Engineer: The target is a bacterial CopG family transcriptional regulator: MDIDRAMVSPGSVFATPAEVCNSSELTLEQKVEILRRWEYDARELQVAADENMAGGEAVSLEDVLAALHQLGDGAGPSTPIKQ

The starting minibinder is: SPSSASSLSPAQRRQQRIQRVQNIIRRYQQAAIYYFRKVRIEGSKKALKMFIRTMRQLRRLRRILNNIMQ

Backbone model:
């Protein structure tokens, strides 16, 4: 897996933010860093965007934020991520 | 007078937005170059998949940029 590439251009490596969460090759910190990059890009694109883009990979800011939330920023499910 | 960080004119704000989207495009252009070289050097199906994905992202980003510039 091209972790360095994912840190710079997440959408070149993953089709969706959920794939980052589900990766068995990434640490929690790496997942958060990748998703934060994706979040910042999505925020810039959403404010600028005409949302009428065609394409199979219309990743929204909502998808990125949901993935970050799943990783336990507000998480109850995996409760203590171990300190 | 500036009321917040948005004292820029509409044209200046659009130009700033253009630059930010161009920076994102530049990162994906570097990814495209990286995967293209891997396809040529290694003949990897994985690298080809990543190249194709990256080119699709670039097309989407360029459409967004063109919409801003209208």
């Amino acid at each position: 897996m091209d972790i360095d590439r994912a840190m710079v251009s997440p959408g070149s490596v993953f089709a969706t933010p959920a794939e980052v969460c589900n990766s068995s090759e990434l640490t929690l910190e790496q997942k958060v860093e990748i998703l934060r990059r994706w979040e910042y890009d999505a925020r810039e694109l959403q404010v600028a965007a005409d949302e009428n883009m065609a394409g199979g990979e219309a990743v929204s800011l909502e998808d990125v934020l949901a993935a970050l939330h799943q990783l336990g920023d507000g998480a109850g499910p995996s409760t203590p991520i171990k300190q | 007078s500036p009321s917040s960080a948005s004292s820029l004119s509409p044209a200046q704000r659009r130009q700033q937005r253009i630059q930010r989207v161009q920076n994102i495009i530049r990162r994906y252009q570097q990814a495209a170059i990286y995967y293209f070289r891997k396809v040529r050097i290694e003949g990897s199906k994985k690298a080809l998949k990543m190249f194709i994905r990256t080119m699709r992202q670039l097309r989407r980003l360029r459409r967004i940029l063109n919409n801003i510039m209208q």

Analyst: Every structure and binding outcome here is computed rather than measured.

Engineer: Is binding gained or reduced with R27K+Y28L+I68V in the binder?

Analyst: Greatly reduced, the prediction says. In the starting design, R27 forms a salt bridge with target D41 and hydrogen-bonds to the target's V8 backbone, Y28 bonds to its G11 backbone, and I68 rests on its A48. The mutant cannot be placed reliably. Losing those polar links may matter, but no mutation is isolated.

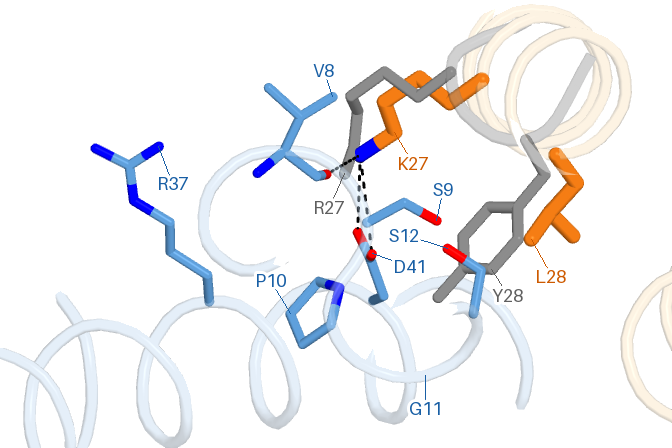
R27K and Y28L near target V8, G11 and D41, with old side chains gray, new ones orange and target residues blue. Throughout, dashed lines are the polar contacts of just the one model drawn; the text goes by what most predictions agree on, which may be fewer bonds.

Engineer: What happens to binding in the I24E mutant?

Analyst: Predicted binding falls sharply, with no dependable pose. Binder I24, on the first helix, lies against target D41 and L45. Glutamate would put a negative charge beside an acid and a hydrophobic side chain, probably suiting neither.

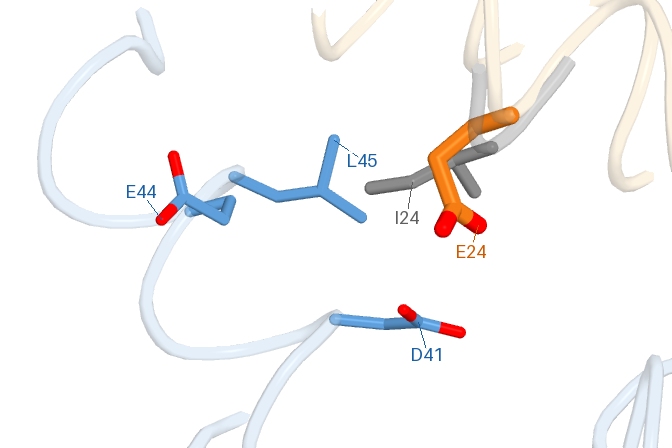
I24E laid onto the earlier pose, beside target D41, E44 and L45.

Engineer: Would R17N+I24A+R53T be considered affinity-maturing?

Analyst: No, it severely erodes predicted affinity, and its placement is uncertain. The binder's original R17 touches target A48, I24 covers target D41 and L45, and R53 lies along target S12, F14 and A15. All the replacements are shorter, so lost packing is a plausible cause.

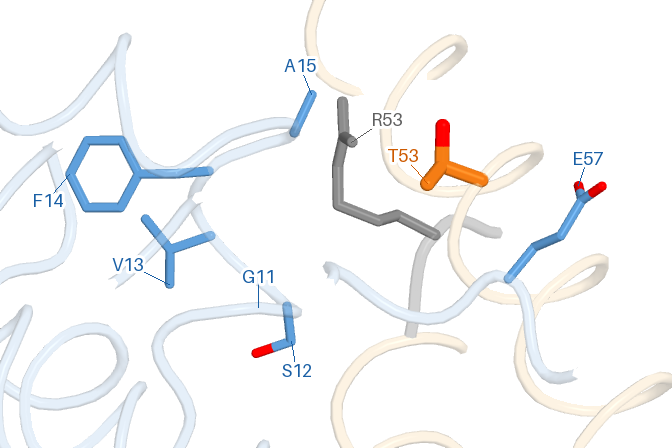
R53T near target S12, F14 and A15.

Engineer: Is binding gained or reduced with R17E?

Analyst: Heavily reduced in the model. The binder adopts a different pose, trading R17's contact with target A48 for packing and a salt bridge between E17 and target R5. An attractive new pair does not guarantee a better interface.

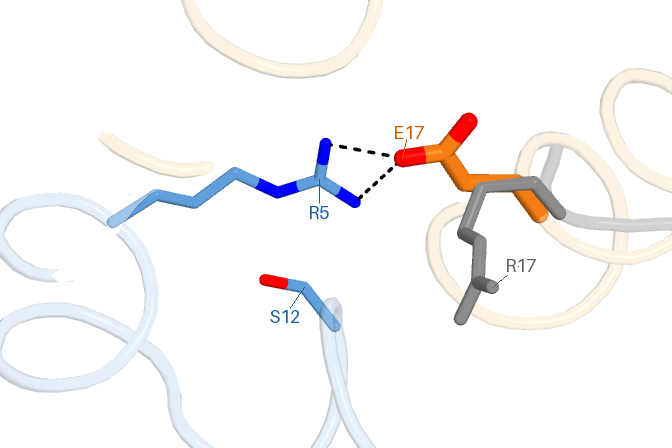
R17E near target R5 and S12, with the old binder laid onto the new pose.

Engineer: What happens with R27V+Y34K+R53N?

Analyst: Binding is expected to drop steeply, and no clear arrangement emerges. Valine cannot reproduce R27's bridge to target D41, lysine puts a positive charge where Y34 meets target R5, and asparagine has less reach than R53 toward target F14 and A15. Any of these could contribute.

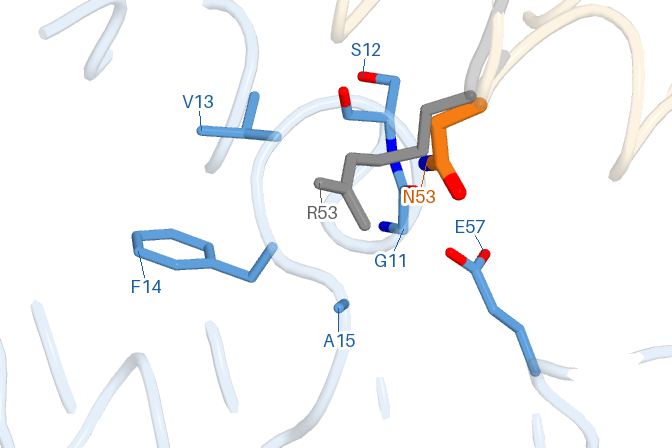
R53N laid onto the earlier pose, near target S12, F14 and A15.

Engineer: Would R17K count as affinity-maturing?

Analyst: Yes, it improves predicted affinity and becomes the current lead. Lysine keeps the positive charge at this first-helix position and rests on target A48 just as arginine does, so the contacts don't explain the gain.

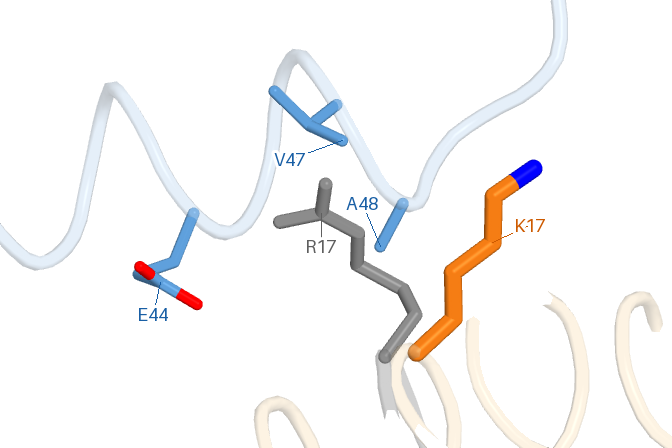
R17K beside target E44, V47 and A48.

Engineer: Building on R17K, is binding gained or reduced with Y28F+K38R+Q57L?

Analyst: Predicted binding is much reduced, with no trustworthy pose. In the current lead, Y28 bonds to the target's G11 backbone, K38 pairs with target D2, and Q57 grazes target G11. Phenylalanine lacks tyrosine's hydroxyl, making that bond a suspect, though the other mutations may share the blame.

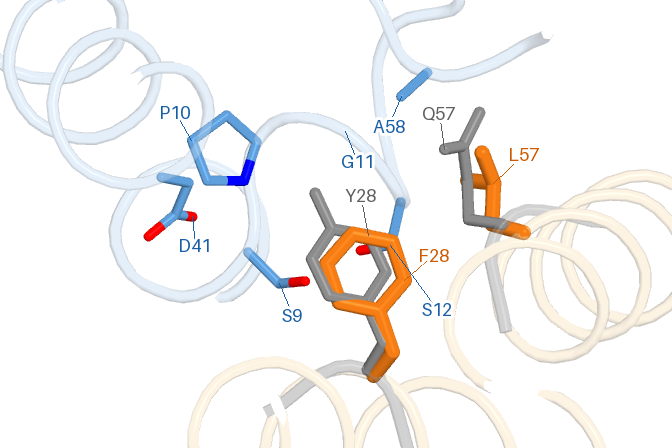
Y28F and Q57L near target S9, G11 and S12.

Engineer: What happens to binding with I24Y?

Analyst: It goes far down in the prediction, and the binder's position is unresolved. The ring may be too bulky for the space against target D41 and L45. Together with I24E, this suggests a site suited to a medium-sized aliphatic side chain.

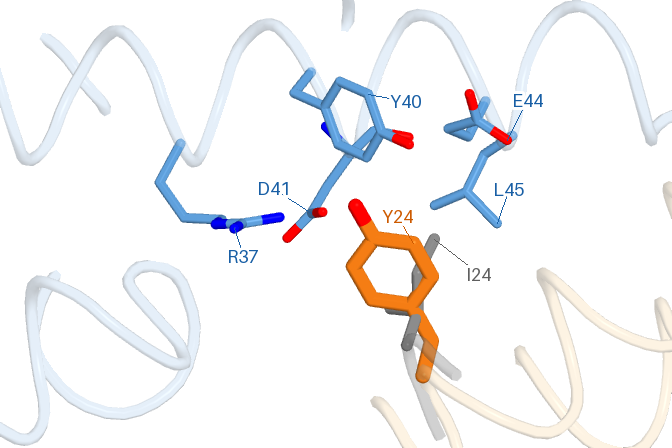
I24Y laid onto the earlier pose, among target Y40, D41, E44 and L45.

Engineer: Would Y35F mature affinity?

Analyst: No, modelled affinity stays about flat, and the current lead stands. The ring still touches target R5 but loses its packing and hydrogen bond with target D2. Meanwhile, binder T54 switches from packing against target S12 to hydrogen-bonding with it. The Y35 hydroxyl appears dispensable.

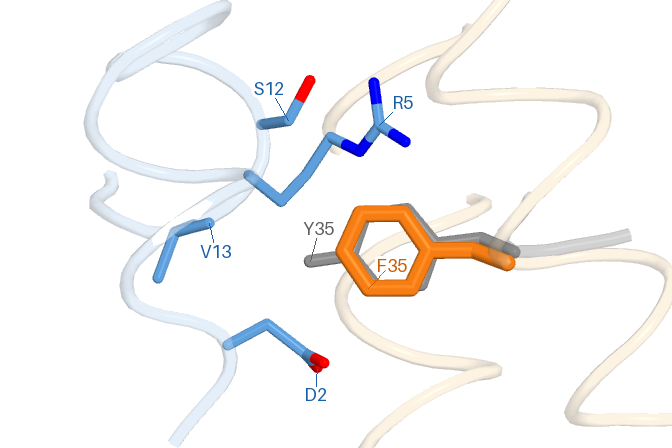
Y35F beside target D2 and R5.

Engineer: Is binding gained or reduced with A31F?

Analyst: Sharply reduced, by prediction, with no reliable placement. Binder A31 sits on the first helix against target R5, where a large ring probably has too little room.

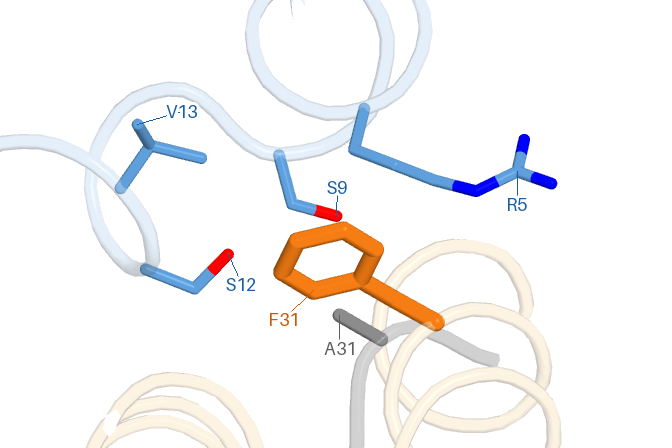
A31F near target R5, S9 and S12.

Engineer: And what happens with A31D?

Analyst: Expected binding again plunges, and the pose is uncertain. Aspartate could in principle pair with target R5, but burying a charge is costly. Both results suggest that this spot favors something as small as alanine.

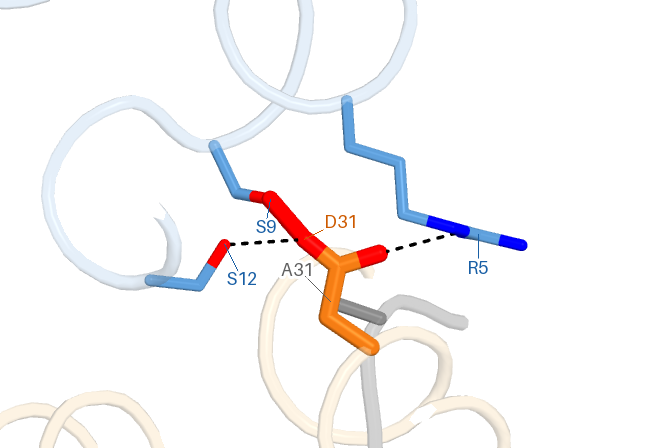
A31D near target R5, S9 and S12.

Engineer: Would R27N+Y34K+R60H be affinity-maturing?

Analyst: No, it strongly erodes computed affinity. Binder N27 still touches target V8 but loses arginine's backbone bond there and its bridge to target D41. K34 replaces tyrosine's contacts with target D2 and R5 with a bridge to D2, while binder Y35 and K38 lose their links to that aspartate. Position 60 shifts from target E57 to A58. Every mutant replacing R27 fares badly, which implicates it without isolating it.

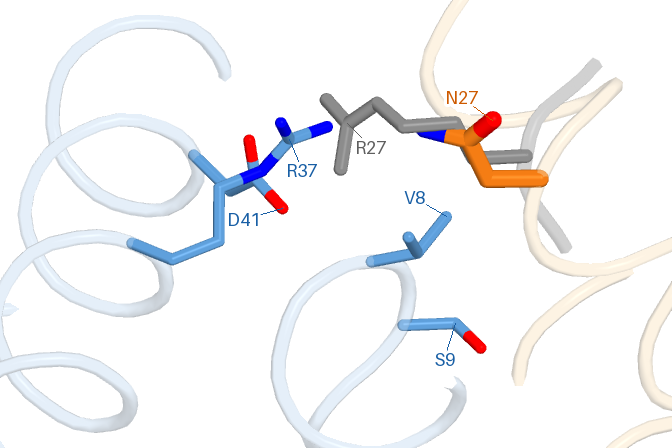
R27N near target V8, R37 and D41.

Engineer: Is binding gained or reduced with V21R+Q57N+R63A?

Analyst: Greatly reduced in the model. Where V21 only brushes target L45 and A48, arginine rests on A48 and bridges to target E51. N57 gains a bond to the target's G11 backbone, and A63 gives up a faint contact with target G56. Binder K17 loses target A48, and binder R53 loses target G11. These mixed changes don't clearly explain so large a drop.

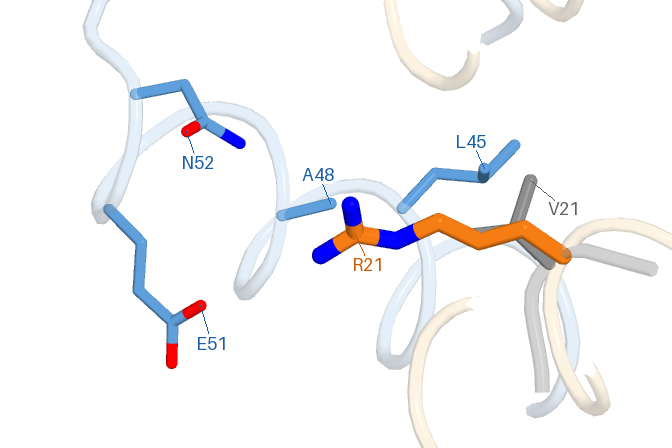
V21R near target L45, A48 and E51.

Engineer: What happens in the Q30K+Y34L+Y35F mutant?

Analyst: Predicted binding stays roughly put, so the current lead is kept. Binder position 30 loses a marginal contact with target R5. L34 and F35 both touch that arginine, and F35 also meets target D2 and S12, but neither hydrogen-bonds to D2 as the tyrosines do. Packing seems sufficient here.

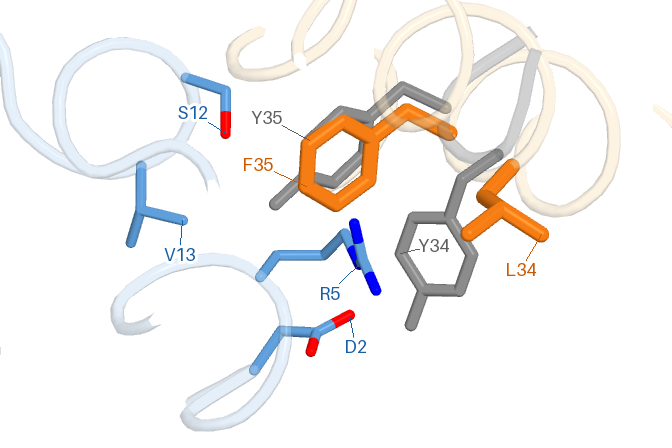
Y34L and Y35F near target D2, R5 and S12.

Engineer: Would Q19R+K46E+R60Y be considered affinity-maturing?

Analyst: Yes, predicted affinity rises, and these join R17K in the current lead. Binder positions 19 and 46 have no lasting target contact before or after. On the second helix, Y60 lies against target A58, whereas arginine meets target E57. Binder R53 and T54 gain hydrogen bonds to target S12, and binder I64 picks up target A48 as K17 loses it. The ring may suit that target loop, but the distant charge changes could also contribute.

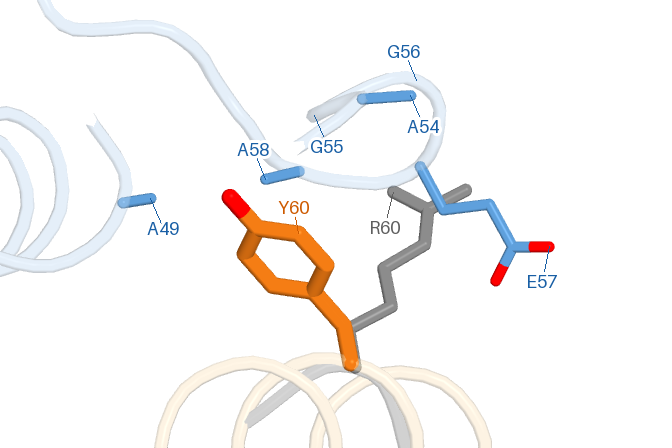
R60Y beside target G56, E57 and A58.

Engineer: Is binding gained or reduced with Y28H+Y34F+R63I?

Analyst: Much reduced, according to the prediction, with no convincing pose. In the current lead, Y28 fits against target S9, G11 and S12, Y34 bonds to target D2, and R63 touches target M53. Histidine may not preserve Y28's backbone bond to G11. Since an earlier mutant tolerates losing the Y34 hydroxyl, Y28H and R63I are likelier causes.

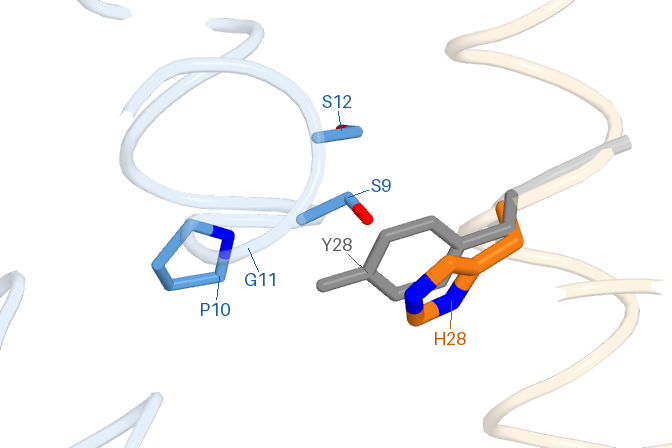
Y28H beside target S9, P10, G11 and S12.

Engineer: What happens to binding with Q57N+L61M+I68L?

Analyst: It is predicted to go up, and this mutant becomes the current lead. Q57 only skims target L45, while the shorter N57 hydrogen-bonds to the target's G11 backbone. M61 keeps leucine's contact with target L45, and position 68 still just grazes target A48. Binder K17, V21 and I64 gain packing against target A48, L45 and M53, respectively. The bond and added packing may both help, but Q57N also appears in a much poorer mutant, so it is no guarantee.

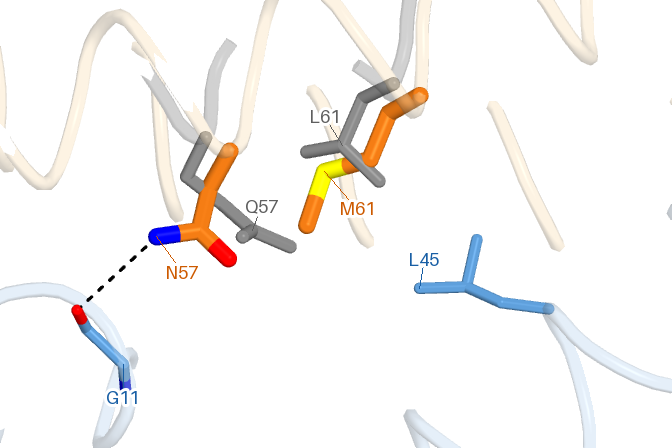
L61M and Q57N near target L45 and G11.

Engineer: Would I64W mature affinity?

Analyst: No, it lowers predicted affinity and is not kept. Binder I64 nestles among target L45, A48, A49 and M53. Tryptophan keeps L45 and M53, reaches target E51 and bonds to the target's E44 backbone, but loses both alanines. Although binder Y60 gains contacts, K17 and V21 lose their packing, suggesting that the bulky ring disturbs the neighboring helix's fit.

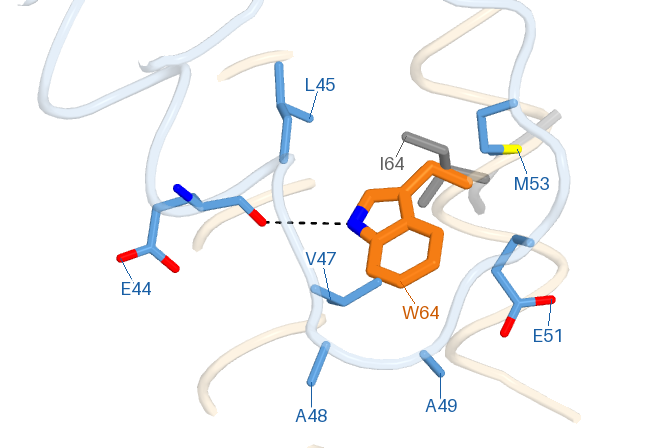
I64W among target E44, L45, A48, E51 and M53.

Engineer: Which design is best overall?

Analyst: The one carrying R17K+Q19R+K46E+Q57N+R60Y+L61M+I68L. It is predicted to bind far better than the start, with a confidently modelled interface: SPSSASSLSPAQRRQQKIRRVQNIIRRYQQAAIYYFRKVRIEGSKEALKMFIRTMRNLRYMRRILNNLMQ

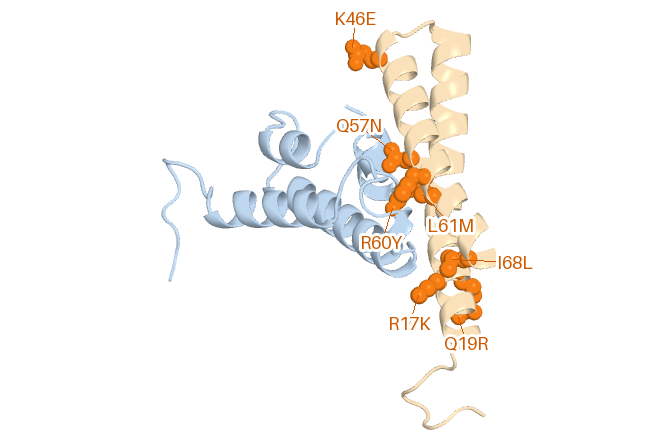
The final complex, with the target pale blue, the binder pale orange and side chains that differ from the start as orange spheres.

Engineer: What does this target want from a binder?

Analyst: The predictions favor moderately sized hydrophobic side chains around target L45, supplied by binder V21, I24, M61 and I64, with a small A31 against target R5. Binder R20 and R27 provide positive charges for target E44 and D41, and lysine is preferred at binder position 17, beside target V47 and A48.

The favored design also hydrogen-bonds to the target's backbone: binder R27 to V8, Y28 and N57 to G11, and R53 to S12 and V13. Its Y60 ring lies along target G56 and E57. Support for these positions comes from contacts and combined mutations, so their individual worth is less certain. Binder positions 34 and 35 tolerate hydrophobic replacements that still reach target R5.

The predictions argue against acids at binder positions 17, 24 and 31, and against large rings at 24, 31 and 64. More tentatively, they discourage replacing R27, Y28 or R53, or trading established packing for a new salt bridge or hydrogen bond.